A tryptophan, paired with a second in a helix, is the most distinctive residue of this site on an S1 RNA-binding domain-containing protein. The binder is an antibody Fv. All structures and binding effects here are computed, not measured.

Target: MSLTNHQETTVTVTAVASVGSQVHADGTSGFIDQTKHPSWWSPDVPPPRVGDRLHAVVLDDSRTPPRLSALREDIEIARVLRSDG

Starting design: VH: QVQLVQSGAEVKKPGASVKVSCKASGYTFTNYVMHWVRQAPGQGLEWVGWILLPNGYTFYAQKFRGRVTMTRDTSISTAYMELSRLRSDDTAVYYCARDGSNTYDIYFDYWGRGTLVTVSS VL: QAVLTQPPSVSGAPGQRVTISCTGSSSNIGRGKPVHWYQQLPGTAPKLLIYGDNNRPSGVPDRFSGSKSGTSASLAITGLQAEDEADYYCQSLDKSLIEVVFGGGTQLTVL

The two are predicted to dock like this:
């Protein structure tokens, strides 16, 4: 299985570092950096914990692991990009 | 005991590059973020960037973007920082520092002793 | 220019209380980002003194304390001792720069 740009998926947080979270989706690893989680932008939102499930979108499938975002606005942009095809 | 052992002092000419190493022991290297922080003589602390040790992701302060590269070799628990196109105002002690946080916050719980890099003009 | 502002120096006599301020902005401390403090003894690397605004790591005496309000934070040192003579730095995270930011440092002299 591979994660591809603009794909939406549900990920599970497998590890939390100060700068972002390792995540897992369907046999594939990913990374959500701290600026791509709502807690960076909204002080009332807590950071993720190991085991949390997040709705996310693939931002950059050329990286290893791929970079994802849990931000609503990034998800909406990806939906527009897929529909313009 | 957590230890961060850094490479020795370097003297460089302007335009050259330097690569500083930081060997970690006493903990699981790949569970952490490593930061680099520098301090010019008589000056304050200046953050350079971080490397996430399990996957190699990096983020650099805007001032150093384009001139700094951070890498690691997980087989020997060693992080590296390379700074290119050196100029005299890069003269500083360069510290590696372990990120102590297990949540989205950044603070430095253990520091190396520092590596003096002198750029002679 | 340091992003967080600290007084360049403070002084006190043994046994006294001193405070060191750290003033930021709505982009860092005022956004609720935690403030951390480091002690740097002459000729040595910095050492973590306070993290998460007011937590002491093991081995740091309870005469060191931290607080935060609005866009500012403060380090308090009570029962001042000669070995407290050092430079002190505050540190936080800036939302807009997406960078770790330090104060300019405060030189504490024990008279």

H: and L: mark heavy- and light-chain residues, numbered sequentially along each chain; target residues have no prefix. Each design is built on the incumbent, the best so far.

## Design 1

With H:p.Leu52Ile, binding is predicted to be poorer. Isoleucine touches Val19 and Phe31 just as leucine does, and H:Ile106 gains contact with Val19, so the contacts do not explain the loss.

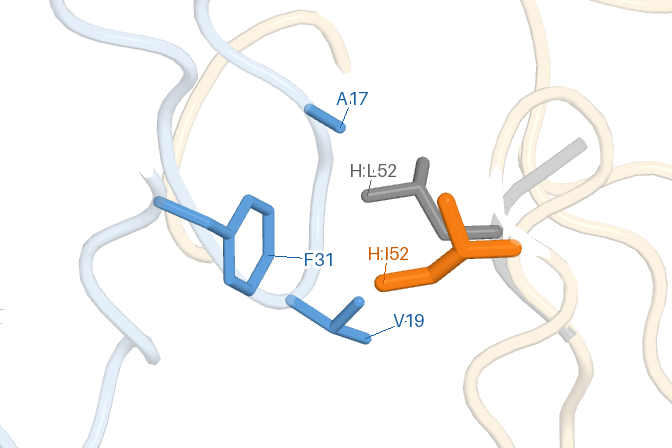
H:p.Leu52Ile beside Val19 and Phe31, with the old side chain gray, the new one orange and target residues blue. Throughout, dashed lines are the polar contacts of just the one model drawn; the description keeps to bonds found in a majority of the models.

## Design 2

With H:p.Tyr57Leu, H:p.Tyr104Thr and L:p.Lys95Phe introduced together, predicted affinity falls sharply. In the incumbent, H:Tyr57 hydrogen-bonds to the Pro65 backbone, H:Tyr104 bonds to Ser21, and L:Lys95 lies against Trp40 and Trp41. The variant cannot be placed reliably, and no single substitution can be blamed.

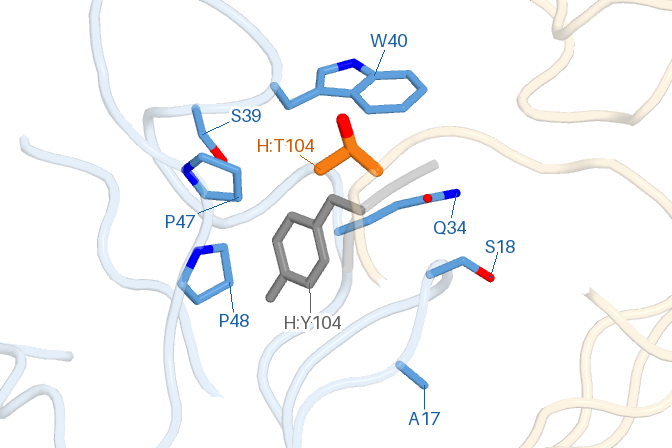
H:p.Tyr104Thr with Gln34, Pro47 and Pro48.

## Design 3

The H:p.Leu52Gly variant is expected to perform far worse than the incumbent. Glycine removes the CDR-H2 side chain that spans Val19 and Phe31, and no dependable binding mode emerges. Since isoleucine also falls short, leucine's bulk and shape may both matter.

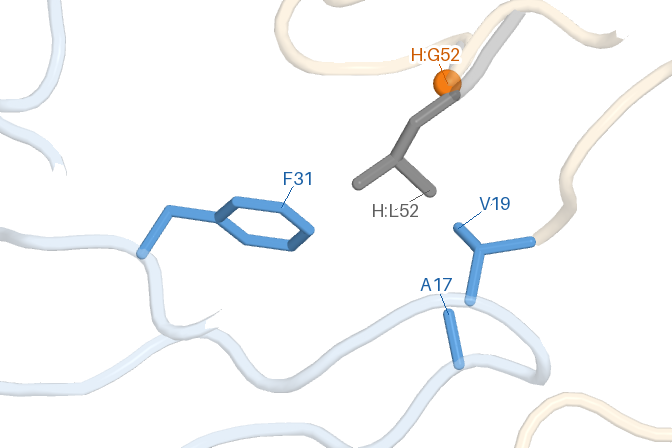
H:p.Leu52Gly laid onto the earlier design's pose, near Val19 and Phe31.

## Design 4

If H:p.Trp50Met is made, predicted binding is much poorer. The tryptophan rests against Val19, whereas the variant's placement is uncertain. A flexible methionine probably cannot replace the broad, rigid ring.

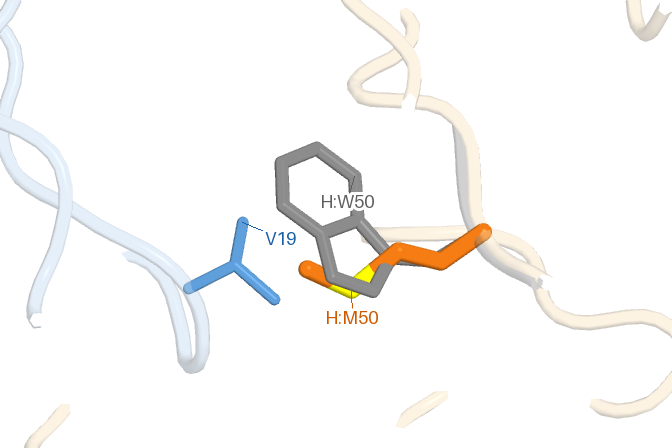
H:p.Trp50Met superimposed on the earlier design's pose, beside Val19.

## Design 5

With H:p.Asn55Phe introduced, computed affinity rises. Asparagine at this CDR-H2 position reaches only Pro65, while phenylalanine also meets Gln22 and Phe31, plausibly covering more of a largely nonpolar patch. H:Tyr57 gains a hydrogen bond to the Thr64 backbone, although H:Leu52 loses Val19. This design becomes the incumbent.

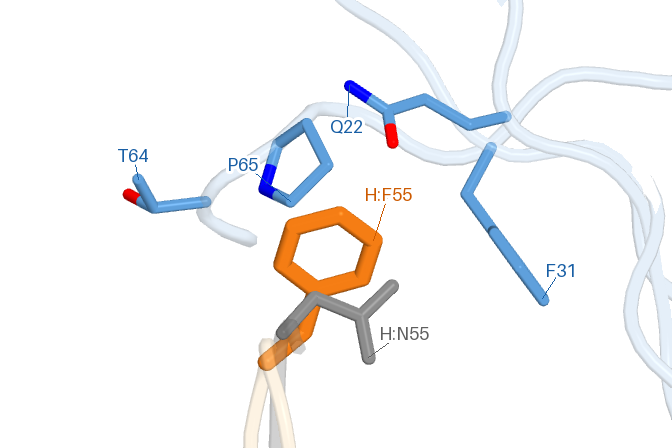
H:p.Asn55Phe among Gln22, Phe31, Thr64 and Pro65.

## Design 6

The L:p.Leu93Asn variant is predicted to perform on par with the incumbent. Leucine in CDR-L3 touches Trp40; asparagine makes no lasting target contact. New contacts from H:Ile106 to Ser18 and Val19 may compensate. The substitution is not kept.

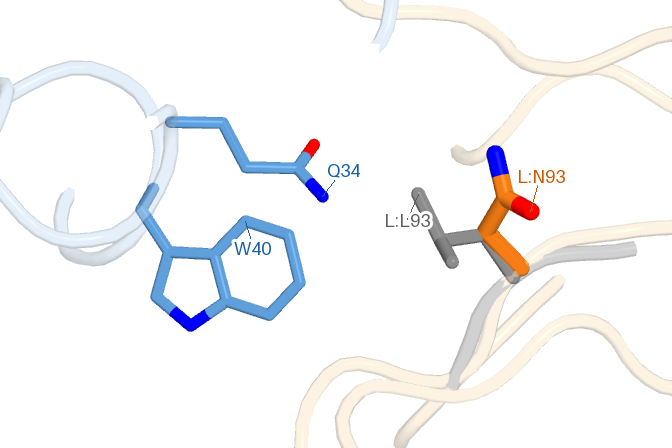
L:p.Leu93Asn with Gln34 and Trp40.

## Design 7

If L:p.Leu93Lys is made, binding is expected to be much poorer. Lysine trades the Trp40 contact for a hydrogen bond to Gln34. Elsewhere, H:Tyr57 loses its Thr64 bond and L:Lys95 leaves Trp41. Asparagine gives up Trp40 without evident cost, so these wider losses, or a poorly accommodated charge, are likelier causes.

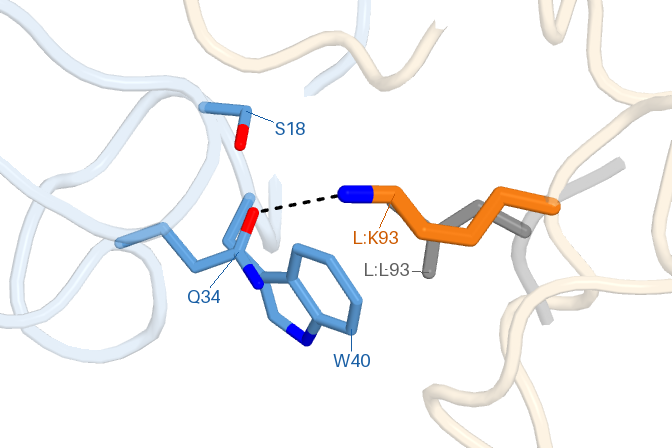
L:p.Leu93Lys with Ser18, Gln34 and Trp40.

## Design 8

With H:p.Phe55Trp introduced, modelled affinity falls. Tryptophan keeps the contacts with Gln22, Phe31 and Pro65, but the bond from H:Tyr57 to Thr64 disappears. The larger ring may nudge its neighbour out of position.

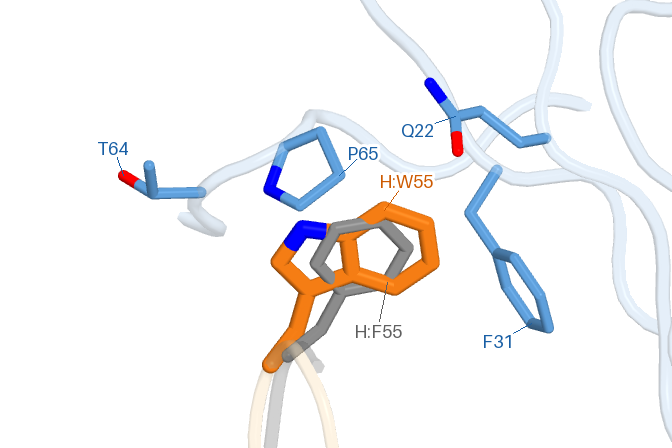
H:p.Phe55Trp among Gln22, Phe31, Thr64 and Pro65.

## Design 9

The variant combining H:p.Ile106Thr, L:p.Leu93Lys and L:p.Ile98Leu is predicted to outperform the incumbent. H:Ile106 only grazes Ser18, Val19 and Gln34, and threonine has no persistent contact. L:Lys93 now bonds to Gln34 while retaining Trp40. L:Leu98 also keeps Trp40, exchanging Thr35 for Trp41.

Lysine alone is strongly unfavorable in design 7, so its effect appears to depend on its companions, which perhaps make room for it. All three substitutions carry forward, with none credited individually.

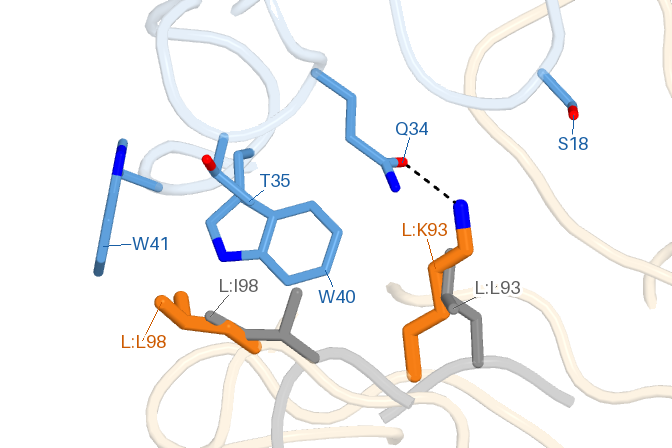
L:p.Ile98Leu and L:p.Leu93Lys with Gln34, Thr35, Trp40 and Trp41.

## Design 10

If H:p.Tyr104Phe is made, predicted binding is poorer. The CDR-H3 ring still sits among Val16, Gly20, Gln34, His37, Pro47 and Pro48, but its hydrogen bonds to the Ser21 side chain and backbone vanish, suggesting that the hydroxyl matters. L:Arg31 also loses Pro43 and L:Lys33 its bond to the Trp40 backbone, while L:Lys93 gains one to the Ser18 backbone.

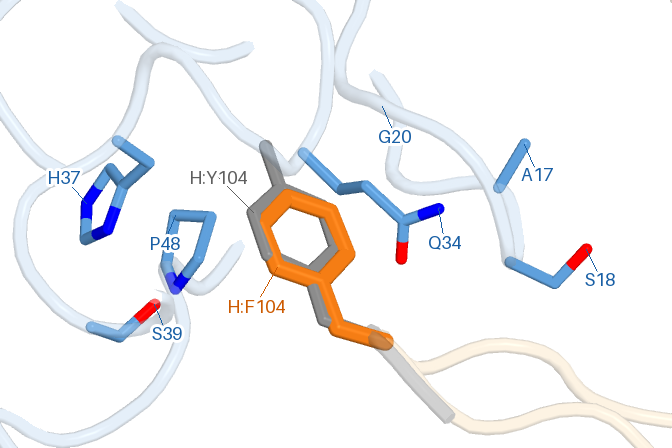
H:p.Tyr104Phe with Gly20, Gln34, His37 and Pro48.

## Design 11

With H:p.Tyr57Glu introduced, computed affinity drops steeply. Tyrosine lies against Phe31, Arg63, Pro65 and Arg67 and bonds to the Thr64 and Pro65 backbones. Glutamate instead forms salt bridges with both arginines, but sits near the like-charged Asp33. Backbone hydrogen bonds at Ser21 and Trp40 are also lost. Charge pairing apparently cannot make up for the missing ring and the likely repulsion.

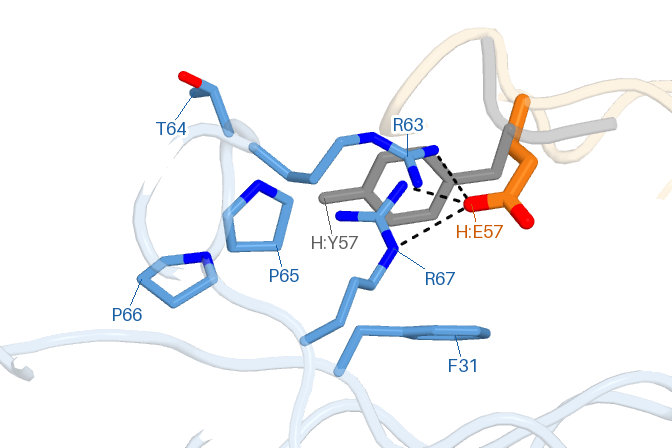
H:p.Tyr57Glu with Phe31, Arg63, Pro65 and Arg67.

## Design 12

The H:p.Tyr104Arg variant is expected to perform far worse than the incumbent. Arginine bonds to Ser21 and the Ala17 backbone, but gives up Val16, His37 and the Ser21 backbone. L:Lys33 and L:Lys93 lose interactions with Trp40. New hydrogen bonds elsewhere do not rescue the design, suggesting that tyrosine's fit matters more than added polar contacts.

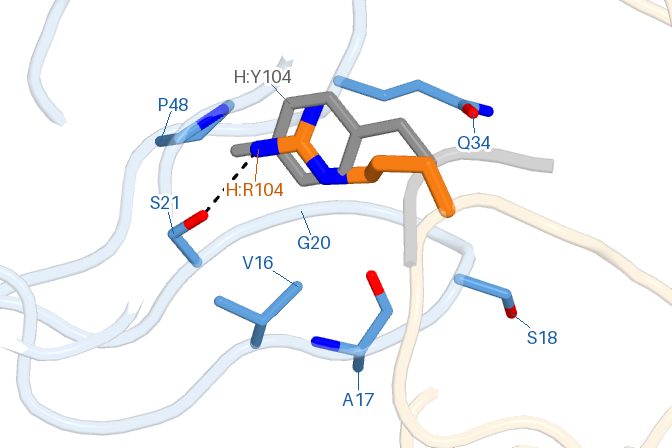
H:p.Tyr104Arg with Val16, Ala17, Ser21 and Gln34.

## Design 13

If H:p.Trp50Ile is made, modelled binding is much poorer. The ring that meets Val19 is gone, and the complex has no trustworthy arrangement. As with methionine, hydrophobicity alone seems insufficient; tryptophan may also support the surrounding loops.

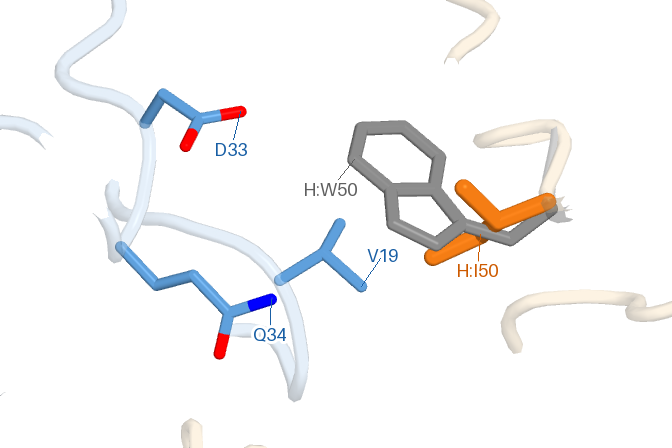
H:p.Trp50Ile overlaid on the earlier design's pose, with Val19, Asp33 and Gln34.

## Design 14

With L:p.Arg31Ala introduced, predicted affinity rises. The CDR-L1 arginine leans on Pro43, which alanine merely brushes. The contacts do not account for the gain, though a long, charged side chain may cost more to hold here than it returns. This design becomes the incumbent.

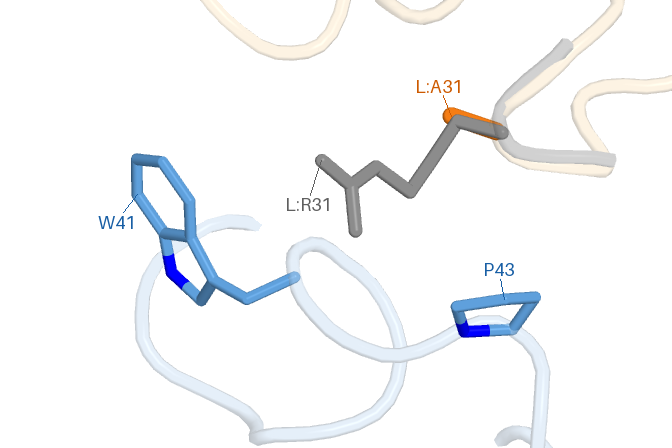
L:p.Arg31Ala near Trp41 and Pro43.

## Design 15

The L:p.Leu98Ile variant is predicted to perform about as well as the incumbent. The reversion keeps Trp40 and swaps Trp41 back for Thr35. Either isomer seems to serve, which argues against this position alone driving the gain in design 9. Leucine stays.

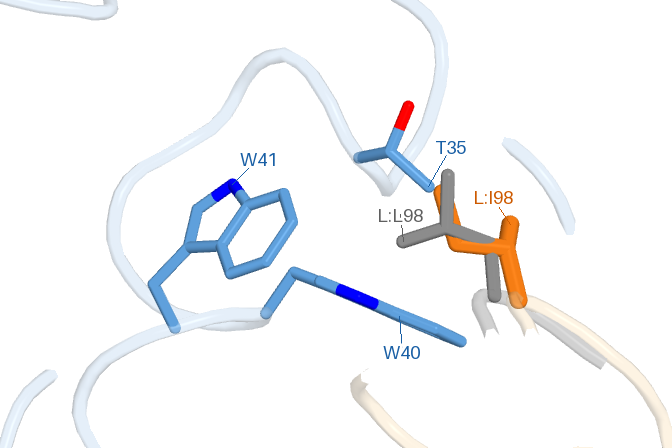
L:p.Leu98Ile with Thr35, Trp40 and Trp41.

## What the predictions favor

Design 14 is best overall, with a confidently modelled interface and far better predicted binding than the start. It carries H:p.Asn55Phe, H:p.Ile106Thr, L:p.Arg31Ala, L:p.Leu93Lys and L:p.Ile98Leu.

Final design: VH: QVQLVQSGAEVKKPGASVKVSCKASGYTFTNYVMHWVRQAPGQGLEWVGWILLPFGYTFYAQKFRGRVTMTRDTSISTAYMELSRLRSDDTAVYYCARDGSNTYDTYFDYWGRGTLVTVSS VL: QAVLTQPPSVSGAPGQRVTISCTGSSSNIGAGKPVHWYQQLPGTAPKLLIYGDNNRPSGVPDRFSGSKSGTSASLAITGLQAEDEADYYCQSKDKSLLEVVFGGGTQLTVL

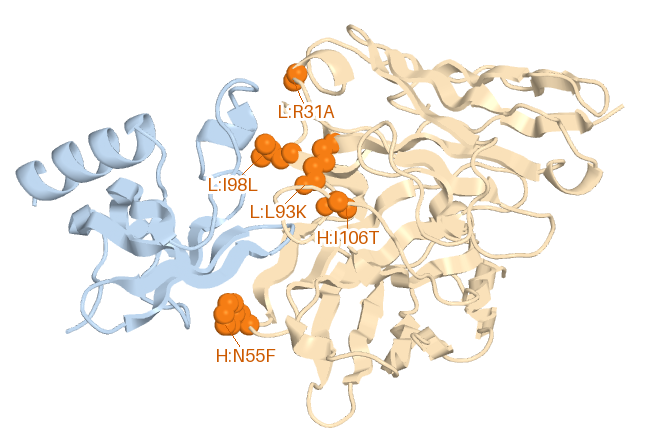
The final complex, with the target pale blue, the binder pale orange and side chains that differ from the start as orange spheres.

The predictions favor a well-fitted, largely aromatic heavy-chain surface: H:Trp50 and H:Leu52 over Val19, H:Phe55 and H:Tyr57 against Phe31 and Pro65, and H:Tyr104 combining a ring with a hydroxyl for Ser21. H:Val33 and H:Asp99 contact Val19 and Ser18 respectively, but remain untested.

On the light chain, which holds Trp40 and Trp41, they accept leucine or isoleucine at L:98 and prefer alanine to arginine at L:31. Lysine at L:93 is favored only alongside its companion substitutions. They argue against non-aromatic replacements at H:50, glycine or isoleucine at H:52, a ring larger than phenylalanine at H:55, and trading either interface tyrosine for a charged side chain, even one that offers new salt bridges or hydrogen bonds.